# Minibinder substitutions against a TetR/AcrR family regulator

The target was a bacterial TetR/AcrR family transcriptional regulator.

Target sequence: MARPREFDRDAALEKALRVFWAKGFAATSTDDLREAMGIGRQSLYSAFGDKRTLYLEALDTYQQRTNTGHVKRLSAPASPIRGIEDLLVGLVSEDDCERTLGCMGVGSVGEFGVTDPEINARRGAASAALGRRIFERVLDGQRSGEINPALDAEETASFIQMTMTGLQVAARGGANASDLKAMARFATQRLKP

Starting binder sequence: GYRFIFDNLEGDQVDDKTEFYIEHAKEQLKKLQKKPATEDTQLQVEYLIREVDYFLEFGNKDNKENIRKLEEIRRKLRERLAEIRRARQ

Computed backbone of the complex, before any changes:
């Protein structure tokens, strides 16, 4: 006897995502997930598979959402240096609770490092794609005179991505919004001639 | 760029990483083919094309089967991108 699913799958996934975002993979139990999602153990397995499969789907959902936001902020201003500033400042949520969750992607690096080759491959690809876009904006800024032409453009793109990671770790650690935004702007100012 | 600080395609495990990524990219393509033709979908497709390009540029250039699979995924993503752009005009 099979019971059809009687719940909103997307809403359940969003609740699981928030648990993983807050606690990480290892610290999240199946009971945590079942309770947050509001579904039974059998419904969880039939709809999502095991904990790892659910985690990967949650991580994919989170990354797709955040990656488009990053690209939008970086690319929207005509000014390359304004785009880089908006990329960094926009990492800082105004919501105190959401800000202290940090970045689920950064969290997965801290938890898995290089020991999970599937997560490593997905994360490497996503990071390289964004890095290439940042690199292109740095080159544009150097051509326009907004960004110091003496800087190595690849190293500058890497610096910006390290700053993104640092801001997200600091946010997870409880840094307030005004301090994080000030640091984002400080980092951007280093790029000027 | 990003590869020297966080992750890169190095060493004997390049094919394993590429093969894991290929399976992930196939699933993402399937999802993106079903989404409505919005600006967000367009950005997601463009982002995924850049990820595939990373593996084509820095992956094992002697693994012709992986290259073929990546190029097929990129071709389908480019088709989807064109479809989205037409629908948004």
């Amino acid at each position: 006897m099979a019971r059809p699913r009687e719940f909103d799958r997307d809403a359940a996934l969003e609740k699981a995502l928030r648990v993983f975002w807050a606690k990480g993979f290892a610290a999240t139990s199946t009971d945590d997930l079942r309770e947050a999602m509001g579904i039974g153990r059998q419904s969880l397995y039939s709809a999502f598979g095991d904990k790892r499969t659910l985690y990967l789907e949650a991580l994919d959902t989170y990354q797709q959402r955040t990656n488009t936001g990053h690209v939008k902020r970086l690319s929207a201003p005509a000014s390359p240096i304004r785009g880089i500033e908006d990329l960094l400042v926009g990492l800082v949520s105004e919501d105190d609770c959401e800000r202290t969750l940090g970045c689920m992607g950064v969290g997965s690096v801290g938890e898995f490092g290089v020991t999970d080759p599937e997560i490593n491959a997905r994360r490497g690809a996503a990071s390289a794609a964004l890095g290439r876009r940042i690199f292109e904006r740095v080159l544009d800024g150097q051509r326009s005179g907004e960004i110091n032409p003496a800087l190595d453009a690849e190293e500058t793109a890497s610096f910006i991505q390290m700053t993104m990671t640092g801001l997200q770790v600091a946010a997870r650690g409880g840094a307030n919004a005004s301090d994080l935004k000030a640091m984002a702007r400080f980092a951007t100012q280093r790029l000027k001639p | 760029g990003y590869r020297f600080i966080f992750d890169n395609l190095e060493g004997d495990q390049v094919d394993d990483k590429t093969e894991f990524y290929i399976e992930h990219a196939k699933e993402q393509l399937k999802k993106l083919q079903k989404k409505p033709a919005t600006e967000d979908t367009q950005l997601q497709v463009e982002y995924l094309i850049r990820e595939v390009d990373y593996f084509l540029e820095f992956g094992n250039k002697d693994n012709k089967e992986n290259i073929r699979k990546l190029e097929e995924i990129r071709r389908k993503l480019r088709e989807r991108l064109a479809e989205i752009r037409r629908a948004r005009q």

All structures below, and every gain, loss or tie, were computed rather than measured.

## 1. D7F

Binder D7, in the N-terminal loop, hydrogen-bonded to target N120 and lay against G124. With phenylalanine there, the mutant was predicted to bind better and became the working design. The ring covered target N120, A121, G124 and A125, while binder Y2 and F4 gained contacts. The small alanine and glycine residues probably left a flat helix surface that rewarded a broad ring more than a hydrogen bond.

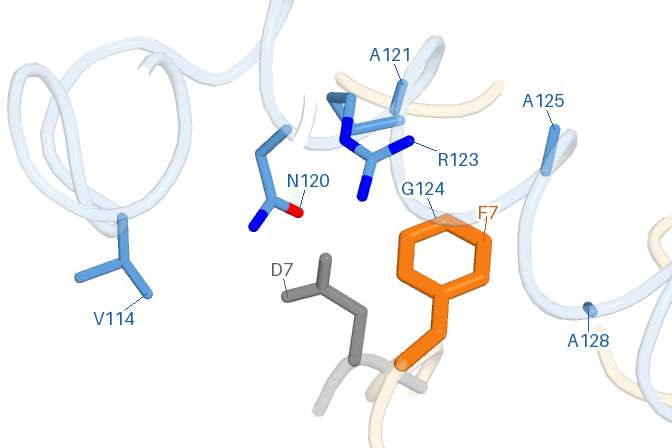
D7F beside target N120, A121, G124 and A125, with the old side chain gray, the new one orange and target residues blue. Each close-up shows one of several predicted models, with close polar atoms joined by dashes; the description keeps to bonds found in a majority of the models.

## 2. E51D

In the binder's second helix, E51 rested on target A125 and A126. Shortening it to aspartate ranked far worse than the working design. The mutant could not be placed reliably on the target. Since the charge was unchanged, glutamate's reach or its greater helix propensity may have mattered.

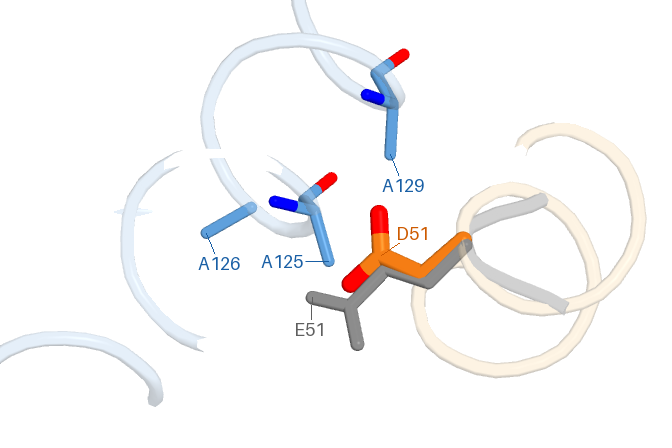
E51D, overlaid on the working design's pose, near target A125, A126 and A129.

## 3. E51Q

The same binder glutamate, lying over target A125 and A126, was changed to glutamine. This mutant came out far behind in the prediction, and E51 stayed. No dependable binding geometry emerged. Together, the two substitutions suggested that both length and charge mattered, although E51 had no salt bridge to the target that would explain the need for charge.

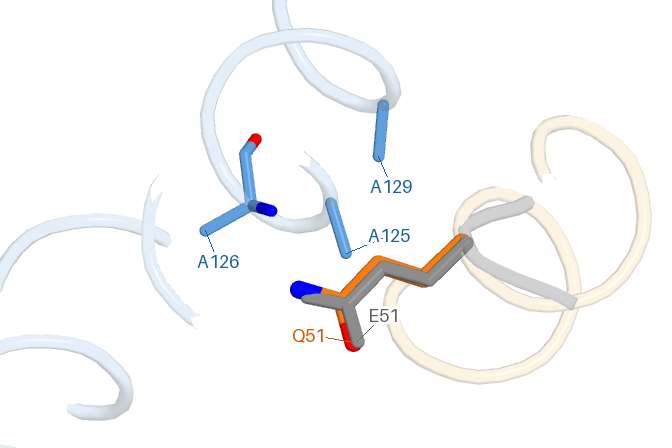
E51Q, overlaid on the working design's pose, near target A125, A126 and A129.

## 4. Y2F and K17D

Binder Y2 touched target G131, R132, F135, E154 and A157, while binder K17, in the first helix, hydrogen-bonded to target N120 and contacted A121. The double mutant was predicted to bind far worse and was dropped. Its placement was uncertain. Removing the tyrosine hydroxyl or replacing a long hydrogen-bond donor with a short acid could each have been responsible.

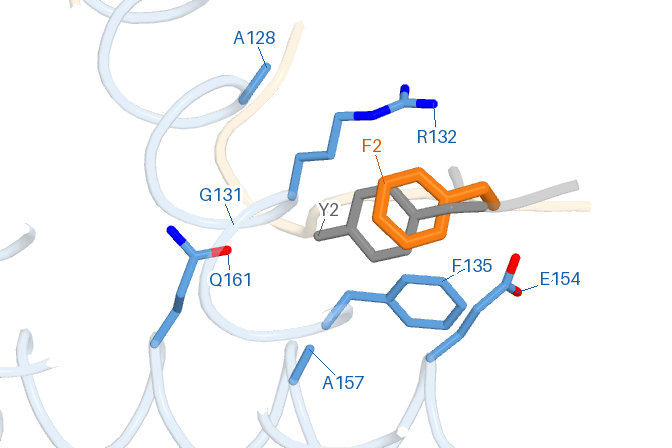
Y2F among target G131, R132, F135, E154, A157 and Q161.

## 5. R50K

R50, on the binder's second helix, contacted target A129 and R133 and formed a salt bridge with E136. Lysine ranked about the same and was not adopted. It kept those contacts, including the unfavorable proximity to the positive target R133, which probably explained the tie. Elsewhere, binder E46 gained a salt bridge to target R133, and binder Y47 lost a hydrogen bond to the backbone of target L130.

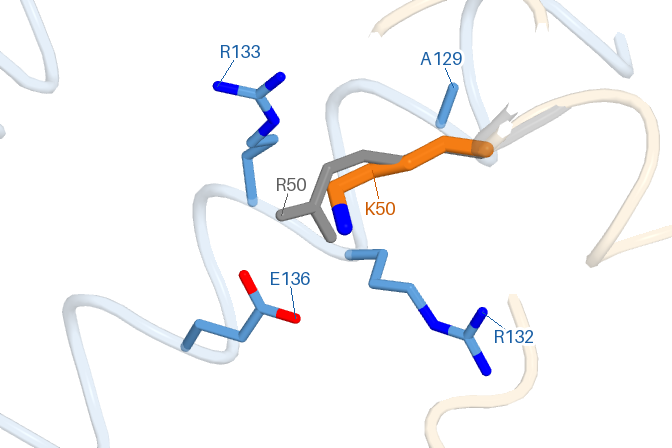
R50K with target A129, R132, R133 and E136.

## 6. F20Y and E39R

Binder F20, in the first helix, sat against target P117 and E118, whereas binder E39, in the second, had no consistent partner. Together the substitutions were predicted to be very harmful, and neither was kept. The modelled complex was too uncertain to interpret. An added hydroxyl may have suited the proline patch poorly, but the charge reversal could also have contributed.

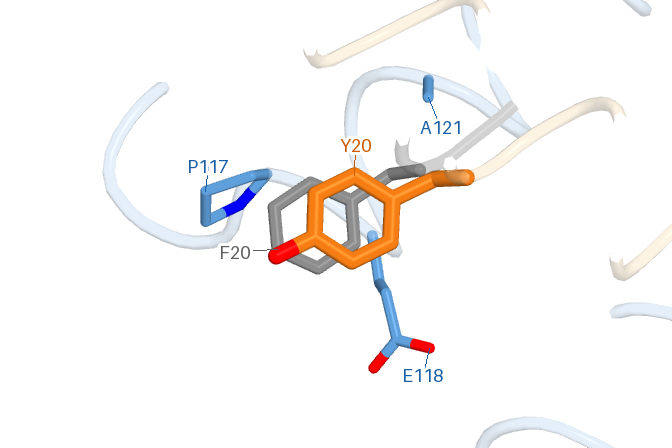
F20Y next to target P117, E118 and A121.

## 7. Y21F and R50L

Binder Y21, in the first helix, touched target A125, and binder R50 lay against target A129 and R133 while pairing with E136. The mutant came out ahead in the prediction, so both substitutions entered the working design. F21 and L50 preserved the packing, though salt bridges were lost to target E136 and between binder E57 and target R132. Leucine may have relieved repulsion from target R133, and phenylalanine may have better matched the nonpolar alanine, but neither was tested alone.

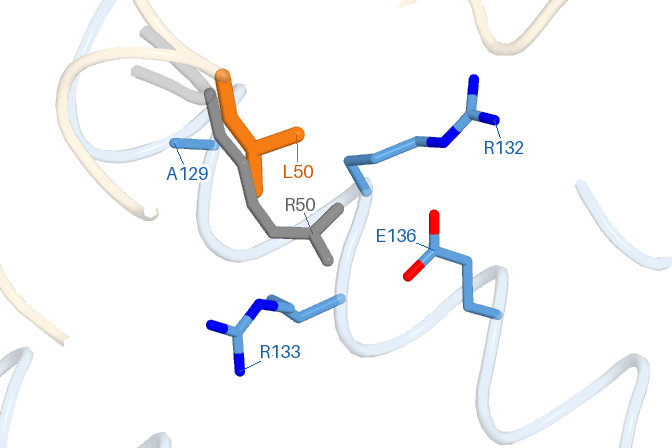
R50L facing target A129, R132, R133 and E136.

## 8. F20W

Binder F20, which covered target P117 and E118, was enlarged to tryptophan. The mutant ranked far worse and was set aside. W20 retained only target E118, and binder H24 lost its packing against target R122, although binder E57 regained its salt bridge. The larger ring probably could not sit on the proline without disturbing its neighbors.

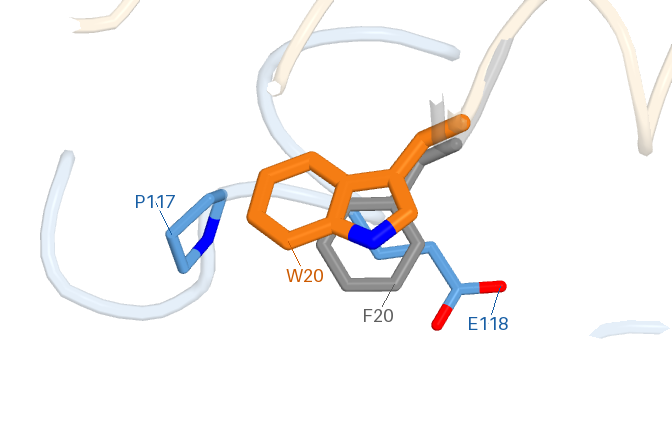
F20W beside target P117 and E118.

## 9. Y47L

Y47, in the binder's second helix, contacted target N67, V71, A126, A129 and L130, with hydrogen bonds to N67 and the backbone of A126 and L130. The leucine mutant was predicted to bind better and was carried forward. L47 touched only target N67, V71 and A129, and binder K31 gained a salt bridge to target E57. A compact nonpolar side chain may have fitted between the target helices with less strain, outweighing the lost hydrogen bonds.

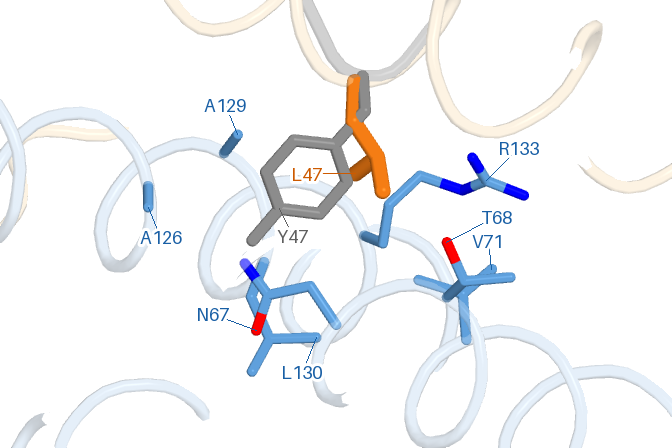
Y47L among target N67, V71, A126, A129 and L130.

## 10. F4Y and F7Y

In the binder's loop, F4 lay on target S127, A128 and Q161, and F7 on target N120, A121, G124 and A125. Adding a hydroxyl to each ring was predicted to be harmful, so both phenylalanines stayed. Neither tyrosine held a lasting contact, and binder Y2 lost target G131, E154 and A157. The cost of burying one or both hydroxyls may have loosened the loop.

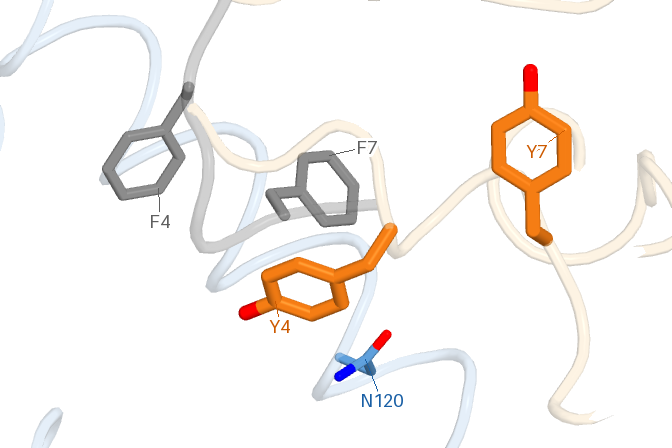
F4Y and F7Y with target N120, the previous binder superimposed on the mutant's pose.

## 11. F20Y and D40I

Binder F20 rested on target P117 and E118, while binder D40, in the second helix, touched target T68 and formed a salt bridge with K72. This pair fell far behind in the prediction and was discarded. The binder shifted, neither new residue stayed in contact, and binder Y2 lost part of its packing. Both mutants containing F20Y fared badly, casting suspicion on it, but losing the salt bridge was another plausible cause here.

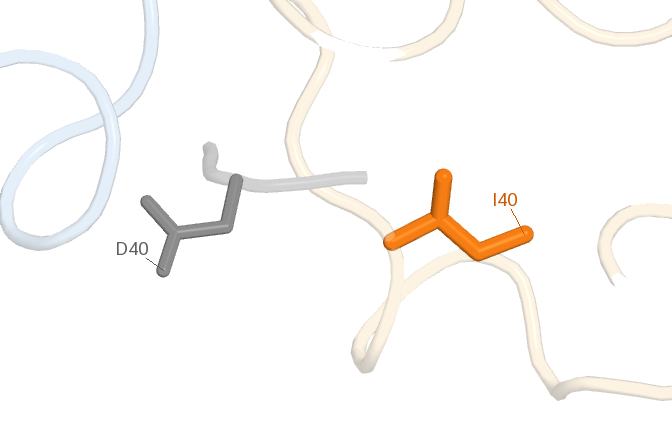
D40I, with the previous binder superimposed on the mutant's pose and no target residue near enough to draw.

## 12. H24F

H24, in the binder's first helix, contacted target D60 and R122 and hydrogen-bonded to the latter. Phenylalanine was predicted to be harmless but no better, and histidine was retained. F24 touched both residues without the hydrogen bond, while binder F6 lost target S158 and binder K31 lost its salt bridge. Ring packing apparently mattered more here than the hydrogen bond.

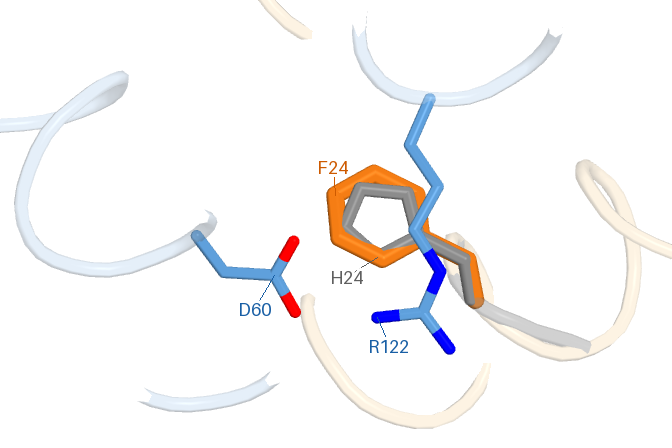
H24F with target D60 and R122.

## 13. K35Q

Binder K35, in the loop between the helices, only grazed target Q64. Glutamine came out about level in the prediction, leaving the working design unchanged. Q35 found no regular partner, and the salt bridge from binder K31 to target E57 disappeared. Position 35 was probably too peripheral to matter much.

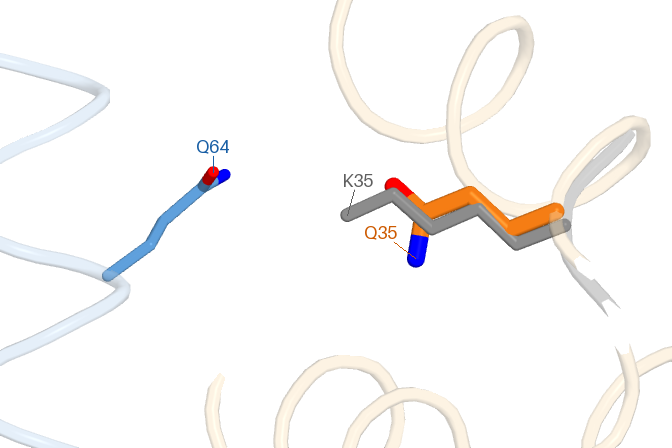
K35Q near target Q64.

## 14. F6L and F7V

Binder F6 touched target S158 and M162, and its loop neighbor F7 spanned target N120, A121, G124 and A125. The mutant with smaller aliphatic residues ranked worse and was not kept. L6 contacted target Q161 and M162, while V7 reached only target G124. Reduced coverage at position 7 was a likely cause, though F6L could have shared the blame.

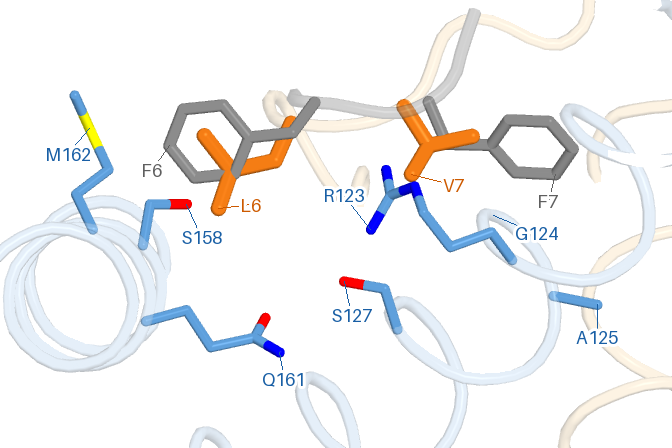
F6L and F7V with target G124, A125, S158, Q161 and M162.

## 15. F7Y and H24E

Binder F7 covered the patch around target G124, and binder H24 lay against target D60 and R122. The mutant was predicted to bind far worse, and neither substitution was adopted. Y7 moved toward target V109 and S127, keeping G124, while E24 put a negative charge beside target D60. Repulsion and the displaced ring probably outweighed new packing by binder Y54 and F55, but their effects could not be separated.

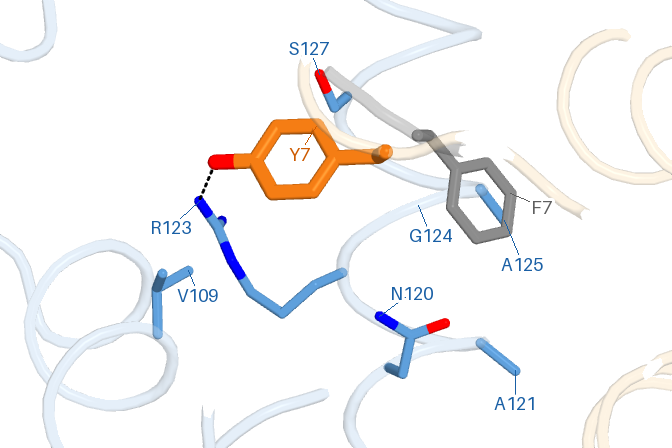
F7Y among target V109, N120, A121, G124, A125 and S127.

## The best design and what the predictions favored

The best design was mutant 9, carrying D7F, Y21F, Y47L and R50L. It ranked far better than the start, and its interface was modelled with confidence.

Final binder sequence: GYRFIFFNLEGDQVDDKTEFFIEHAKEQLKKLQKKPATEDTQLQVELLILEVDYFLEFGNKDNKENIRKLEEIRRKLRERLAEIRRARQ

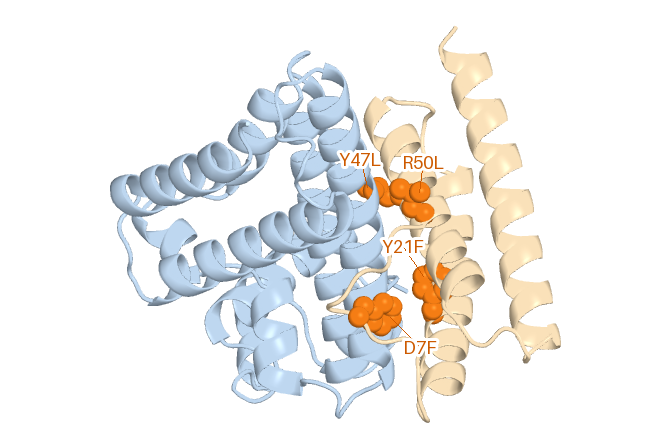
The final complex, with the target pale blue, the binder pale orange and side chains that differ from the start as orange spheres.

The predictions favored nonpolar coverage of the target's alanine-rich helix from A121 to A129. On the binder, that meant phenylalanine at 7, leucine at 47, and F21 with L50, which were assessed only together. Glutamate was strongly preferred at 51 over its closest relatives, and phenylalanine at 20 over tryptophan. Position 24 accepted either histidine or phenylalanine. Binder Y2, F4 and F6 extended the aromatic surface, while K17 and D40 supplied polar contacts to target N120 and K72, although none of these was varied alone.

The predictions argued against shortening or neutralizing binder E51 and against enlarging F20. On the less direct evidence of double mutants, they also disfavored hydroxyls on the binder's rings at 4, 7 and 20, smaller residues at 6 and 7, and an acid facing target D60.